Editing a nanobody against a DUF429 domain-containing protein

The target is a DUF429 domain-containing protein.

Target sequence: MKIVAIDPGETTGWSTWETEGLKKLDGGQAPLWEFVDALDMALDPANPDIGFDNEVTAALRGVKQIVCEDWAIYPREAESGALNWDKCRTARGIGAIELIARRYVVPLKLQPAAIKETAKAMGAEDLFVAPLHENRHENDSAYHAVHFTYREAAKAAGA

Starting nanobody, numbered sequentially along the chain: QVQLQESGGGLVQAGGSLRLSCAASGSIFFVLIMGWYRQAPGKEREFVATIKAGGGTEYADSVKGRFTISRDNAKNTVYLQMNSLKPEDTAVYYCAVKALPLGADPRPTIYWGQGTQVTVSS

Backbone model:
Amino acid sequence: MKIVAIDPGETTGWSTWETEGLKKLDGGQAPLWEFVDALDMALDPANPDIGFDNEVTAALRGVKQIVCEDWAIYPREAESGALNWDKCRTARGIGAIELIARRYVVPLKLQPAAIKETAKAMGAEDLFVAPLHENRHENDSAYHAVHFTYREAAKAAGA
Amino acid sequence: QVQLQESGGGLVQAGGSLRLSCAASGSIFFVLIMGWYRQAPGKEREFVATIKAGGGTEYADSVKGRFTISRDNAKNTVYLQMNSLKPEDTAVYYCAVKALPLGADPRPTIYWGQGTQVTVSS
Repeated sequence: MKIVAIDPGETTGWSTWETEGLKKLDGGQAPLWEFVDALDMALDPANPDIGFDNEVTAALRGVKQIVCEDWAIYPREAESGALNWDKCRTARGIGAIELIARRYVVPLKLQPAAIKETAKAMGAEDLFVAPLHENRHENDSAYHAVHFTYREAAKAAGA
Repeated sequence: QVQLQESGGGLVQAGGSLRLSCAASGSIFFVLIMGWYRQAPGKEREFVATIKAGGGTEYADSVKGRFTISRDNAKNTVYLQMNSLKPEDTAVYYCAVKALPLGADPRPTIYWGQGTQVTVSS
């Protein structure tokens, strides 16, 4: 199954995977709203690939599952004044991704940021070819892909 | 459990080539790193080469430019192409695999092969 994993933010990291064999297909970084636009274009069945897609749109075609890091504003953060503008902008981006997933009937899994430490403990960094510091946001998305794929495999084995 | 099967060892003249293979099988979610270590008589086991699932490689200085590691992720198989062999390369070569077992909370685990003899004569 082809999936996209997303680390949303001002610079959004993304990666696409074939879950069978945990194979990375593509990845990159893009400004948040350029990524959102590419996702909308790639998932719209009325927008066939009859022209030259940009690289991000082309990579996202055929995605059957979206996995996105969750950026929730917790009540304690709102009450304490710990909110910042980057969290608010990211939450709006996640909202747009949720709307796109609903519109095109593509499953969406929101995953807490804490899963990245679990994925690191599983050794997910051994999947990376490039130095982490060069593609940090793309690599952050990869942790979500690895964790999601493991959890789905564990459910299938235990169900 | 996880089983490793090495092959491709043998006797070769100095300057010759051999290709080692190692296949990992069993209850595996994912193979993270595959590699080769070697042990000559009376010496400690030493690092030769590793390859990550993403393709990143690392080599011991003594084999750089002569040995090439590769892997086939679909078959969970690692290869070591050994060129320009020297008598100093004579050792038992061990496959090593770092993998996540399928099942409960997975922890990366290192598995070792039984070893395959490589002998380089002058």

All structures and binding outcomes here come from computational prediction, and none is measured in an assay.

Step 1. With the starting nanobody as the reference, the edit is L102G, in CDR3, where the leucine rests against Ala153 in a target helix. Predicted binding is weaker, and the reference stays. The variant cannot be placed reliably on the target. Glycine removes a nonpolar side chain and loosens the backbone, and either could unsettle the loop.

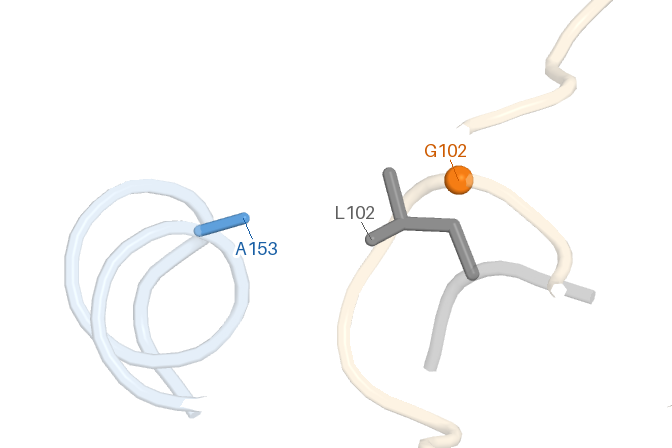
L102G near target Ala153, with the old side chain gray, the new one orange and target residues blue. Dashes in these pictures mark polar contacts in a single prediction; the discussion ignores those that don't recur across predictions.

Step 2. L102N replaces the same leucine beside target Ala153. The predicted effect is negative, so the edit is dropped. The position of the binder is again uncertain. Asparagine is close to leucine in size, but an alanine methyl group offers its amide no hydrogen bond, which suggests that nonpolar character matters here.

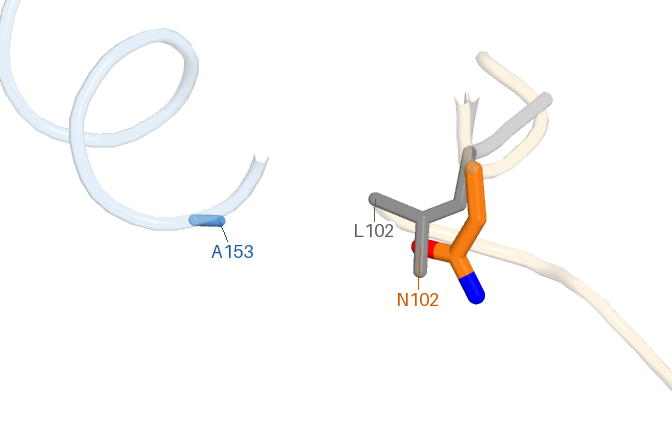
L102N beside target Ala153.

Step 3. P108Y alters a CDR3 proline that touches Met122, in another target helix. The variant has weaker predicted binding and is set aside. No dependable complex emerges. Tyrosine may be too bulky for the site, and it lacks the ring closure by which proline restrains the backbone.

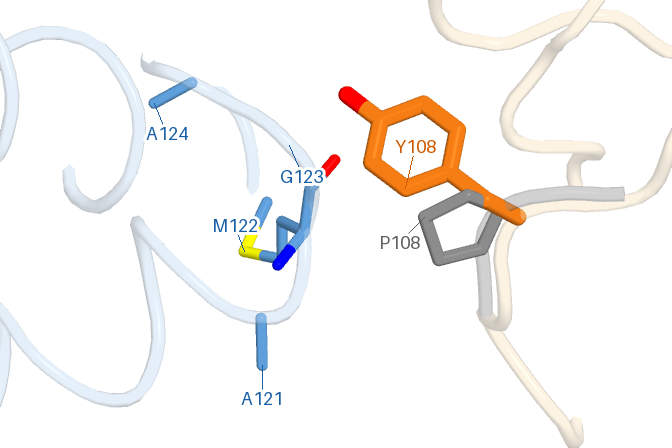
P108Y laid onto the reference pose, with target Ala121, Met122, Gly123 and Ala124.

Step 4. In CDR1, F29Q replaces a phenylalanine lying against target Thr149, Tyr150 and Ala153. The reference holds, as the predicted effect is negative. The binding arrangement becomes unclear, probably because a flexible amide covers this largely nonpolar helix face less well than a flat ring.

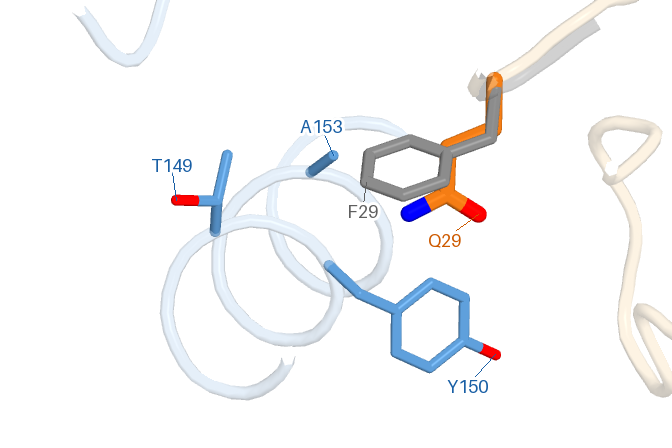
F29Q laid onto the reference pose, with target Thr149, Tyr150 and Ala153.

Step 5. L102W and A104M come together in CDR3, where Leu102 touches target Ala153 and Ala104 has no lasting contact. Predicted binding is weaker, and neither edit is kept. The model leaves the complex unresolved. Both side chains grow, so crowding is plausible, but their effects cannot be separated.

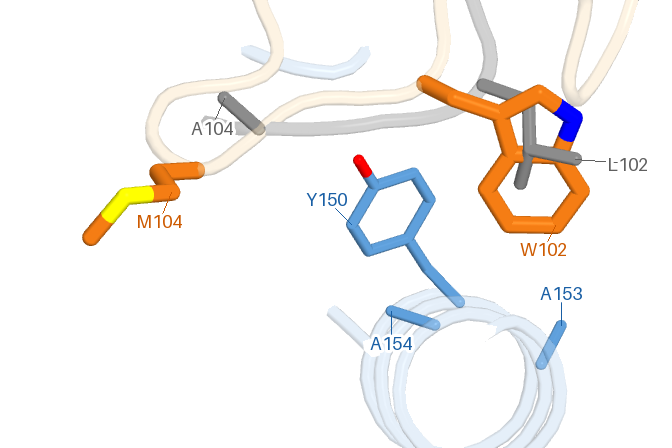
L102W and A104M with target Tyr150, Ala153 and Ala154.

Step 6. L100P changes another CDR3 residue that meets target Met122. The predicted effect is negative, and the leucine stays. No trustworthy placement is found. Proline has a shorter reach and no backbone NH, so it may both lose the methionine contact and distort the loop.

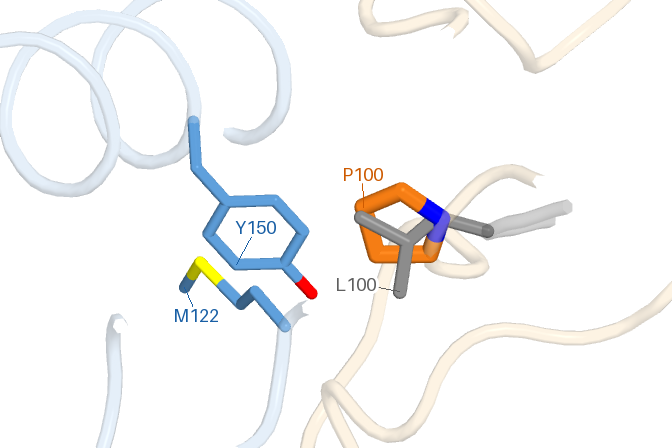
L100P with target Met122 and Tyr150.

Step 7. P108R returns to the binder proline next to target Met122. With weaker predicted binding, this variant is discarded. Its orientation on the target is uncertain. As with tyrosine, a larger, less constrained residue seems to fit poorly, here with the added burden of a charge beside a nonpolar partner.

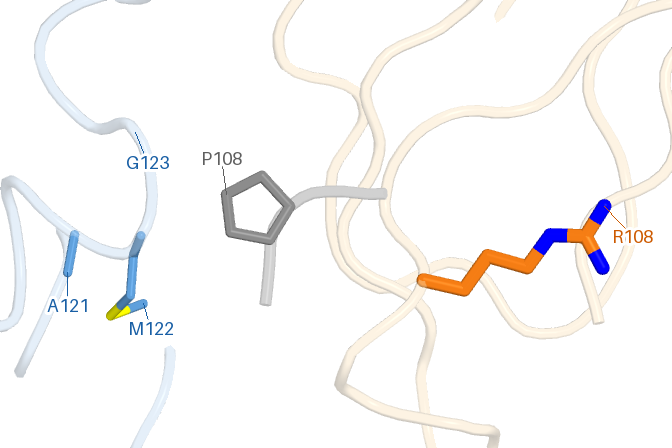
P108R laid onto the reference pose, with target Ala121, Met122 and Gly123.

Step 8. I33R in CDR1 is paired with A99M in CDR3. Ile33 touches target Asp126, while Ala99 has no steady partner. Predicted binding is stronger, and this design becomes the reference. Arg33 keeps the contact and adds a salt bridge to Asp126, Met99 stays clear of the target, and binder Leu102 now reaches target Ala157. Giving the carboxylate a polar partner is a likely benefit, although neither edit is tested alone.

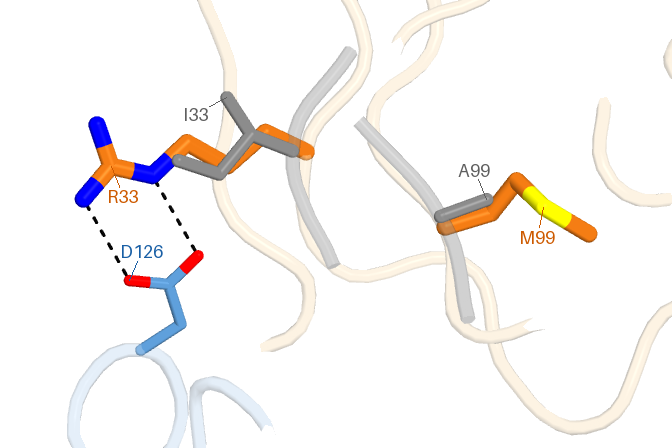
I33R and A99M with target Asp126.

Step 9. G56I in CDR2 and I110R in CDR3 change two residues without persistent target contacts. The predicted effect is strongly positive, and both edits pass into the reference. Ile56 settles against Phe128, Val129, Ala130 and Leu132 in a target loop, while Arg110 finds no stable partner. Binder Ala53 gains a backbone-to-backbone hydrogen bond with target Asp126. Arg33 retains its salt bridge but loses its packing there, and Leu102 leaves target Ala157. Burial of the nonpolar loop surface is the likeliest explanation, though Arg110 may contribute indirectly.

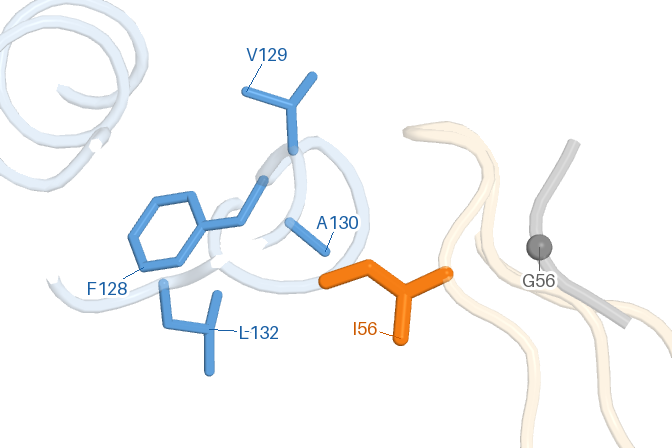
G56I with target Phe128, Val129, Ala130 and Leu132.

Step 10. R33T and M99V replace the binder arginine that bridges to target Asp126 and the methionine that has no steady contact. The predicted effect is neutral, and the reference is retained. Thr33 hydrogen-bonds to Asp126, including through the backbone, Val99 remains uninvolved, and binder Ile56 loses target Leu132. Hydrogen bonds can apparently stand in for this salt bridge, at least alongside Val99.

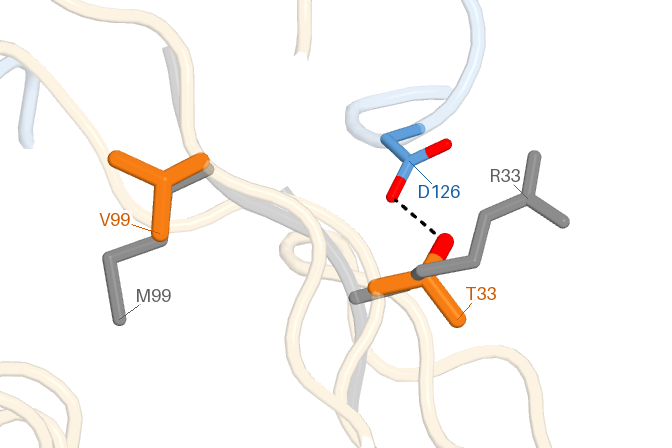
R33T and M99V with target Asp126.

Step 11. F29W and K98E alter the CDR1 ring against target Tyr150 and Ala153 and a CDR3 lysine that forms a salt bridge with target Asp126. Predicted binding is much weaker, and both are rejected. The model settles on no reliable complex. Glutamate would be expected to repel Asp126, but the larger tryptophan ring could share the blame.

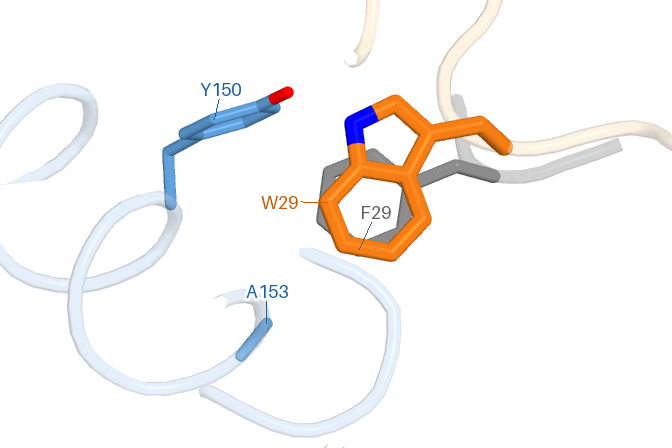
F29W laid onto the reference pose, with target Tyr150 and Ala153.

Step 12. F29Q is now combined with L102H. Binder Phe29 contacts target Tyr150 and Ala153, and Leu102 contacts these and Ala154. The pair has a strongly negative predicted effect and goes no further. Where the variant sits is uncertain. Both edits bring polar groups to the same helix face, which probably disfavors them, though histidine's own share is unknown.

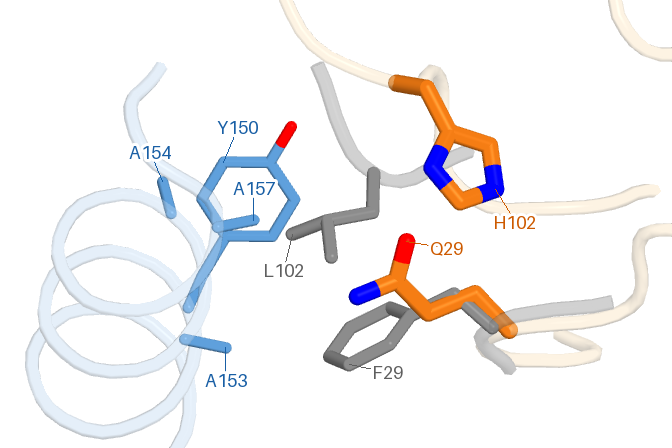
L102H and F29Q laid onto the reference pose, with target Tyr150, Ala153, Ala154 and Ala157.

Step 13. P108F again replaces the binder proline against target Met122. Much weaker predicted binding leaves the reference in place. The complex is poorly defined. Since a purely nonpolar ring also loses, as tyrosine and arginine do, proline's compactness or backbone restraint probably matters more than polarity.

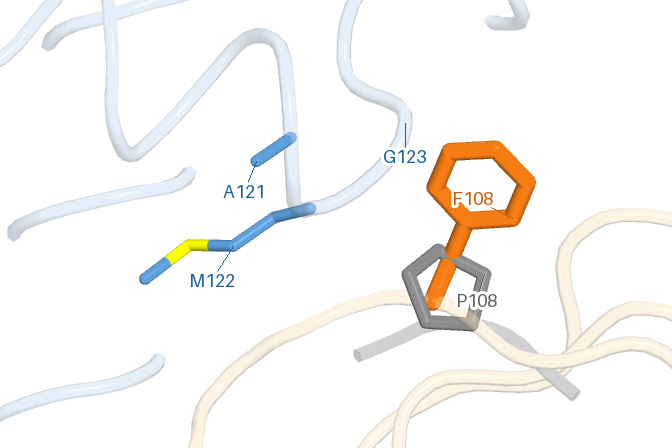
P108F with target Ala121, Met122 and Gly123.

Step 14. P101K changes a CDR3 proline whose backbone hydrogen-bonds to target Tyr150. The predicted effect is positive, and the variant becomes the reference. Lys101 keeps that bond, and binder Arg33 regains its packing against target Asp126. The lysine side chain adds no contact, so the contacts do not readily explain the gain.

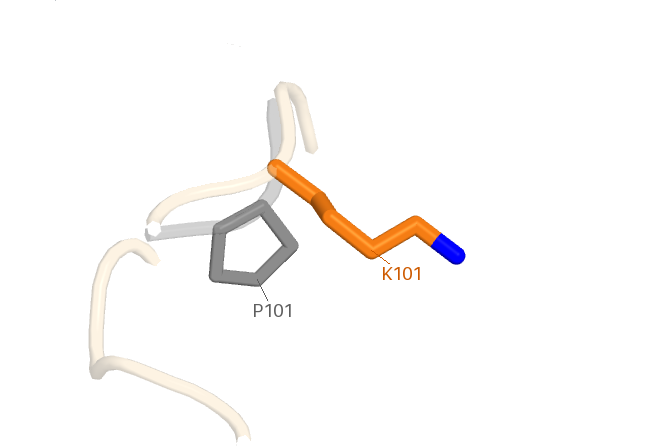
P101K, with no target residue close enough to be drawn.

Step 15. F29E replaces the binder ring on target Thr149, Tyr150 and Ala153. Predicted binding is far weaker, and the phenylalanine is kept. Glu29 only grazes target Gly21. Binder Phe30 trades target Leu127 for Gly21 and Tyr150, and Ile56 picks up target Phe128. Binder Arg33 loses its packing against Asp126, and Lys101 its bond to Tyr150. A carboxylate seems ill suited to the nonpolar patch, and the disturbance extends to the other loops.

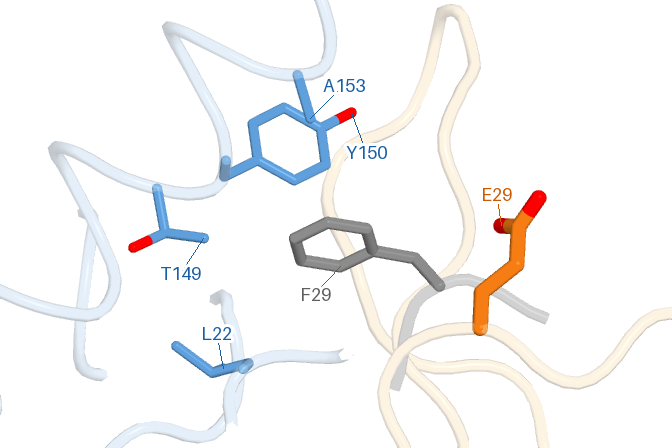
F29E with target Leu22, Thr149, Tyr150 and Ala153.

Step 16. F29I and F30I replace neighboring CDR1 rings, the first against target Thr149, Tyr150 and Ala153, the second against target Leu22 and Leu127. The predicted effect is negative, so the reference stands. Ile30 keeps both leucine contacts, but Ile29 reaches only Tyr150, and binder Lys101 loses its bond to that tyrosine. Reduced coverage at position 29 is a plausible cause, although the edits are not separated.

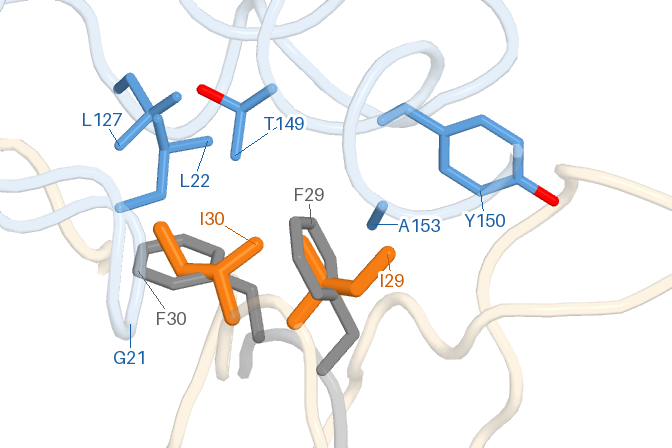
F29I and F30I with target Gly21, Leu22, Leu127, Thr149, Tyr150 and Ala153.

Step 17. G54M in CDR2 accompanies K101L in CDR3. Both original residues make backbone hydrogen bonds, Gly54 to target Asp126 and Lys101 to target Tyr150. Predicted binding is much weaker, and neither edit is adopted. Met54 leans on target Lys24 and Leu127, Leu101 only brushes Tyr150, and both bonds disappear. Binder Ala53 and Lys98 also lose their bonds to Asp126, Ile56 loses target Ala130, and Phe29 gains target Leu22. A side chain at position 54 may push CDR2 away from the aspartate, though K101L could also be responsible.

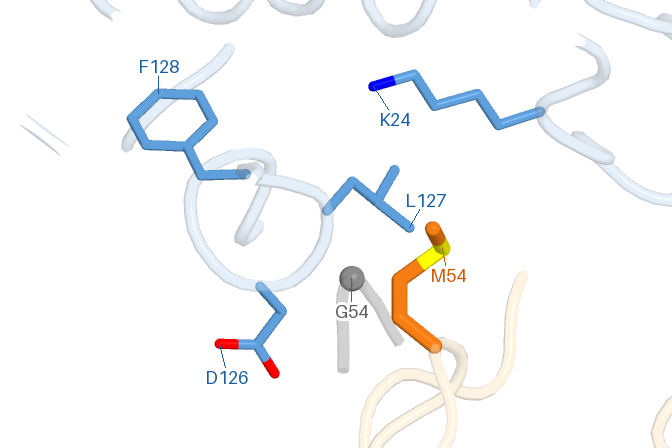
G54M with target Lys24, Asp126, Leu127 and Phe128.

The best design overall comes from step 14 and carries I33R, G56I, A99M, P101K and I110R. Its predicted binding is much stronger than that of the starting nanobody, and its interface is modelled with confidence.

Final sequence: QVQLQESGGGLVQAGGSLRLSCAASGSIFFVLRMGWYRQAPGKEREFVATIKAGGITEYADSVKGRFTISRDNAKNTVYLQMNSLKPEDTAVYYCAVKMLKLGADPRPTRYWGQGTQVTVSS

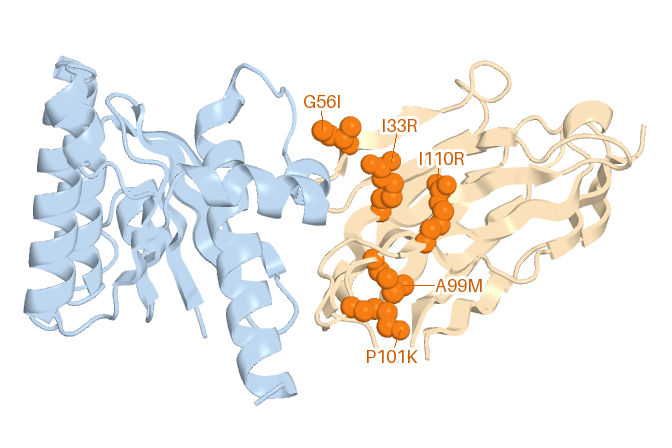
The whole final complex, with the target pale blue, the binder pale orange and side chains that differ from the start as orange spheres.

The predictions favor a polar center with nonpolar contacts around it. Target Asp126 takes salt bridges from binder Arg33 and Lys98, backbone hydrogen bonds from Ala53 and Gly54, and packing from Leu32 and Lys52. Threonine appears workable at position 33, whereas an acid at 98 and bulk at 54 occur only in paired edits with much weaker predicted binding.

On the target helix bearing Tyr150 and Ala153, the predictions favor binder Phe29 and Leu102, with backbone hydrogen bonds from Lys101 and Gly103. Binder Phe30 covers target Leu22 and Leu127, and nonpolar Ile56 reaches the target loop at Ala130 and Leu132. Target Met122 is best served by binder Leu100, Pro106 and Pro108. The changes to avoid, on these predictions, are polar or acidic residues at 29, glycine or polar residues at 102, proline at 100 and large side chains at 108.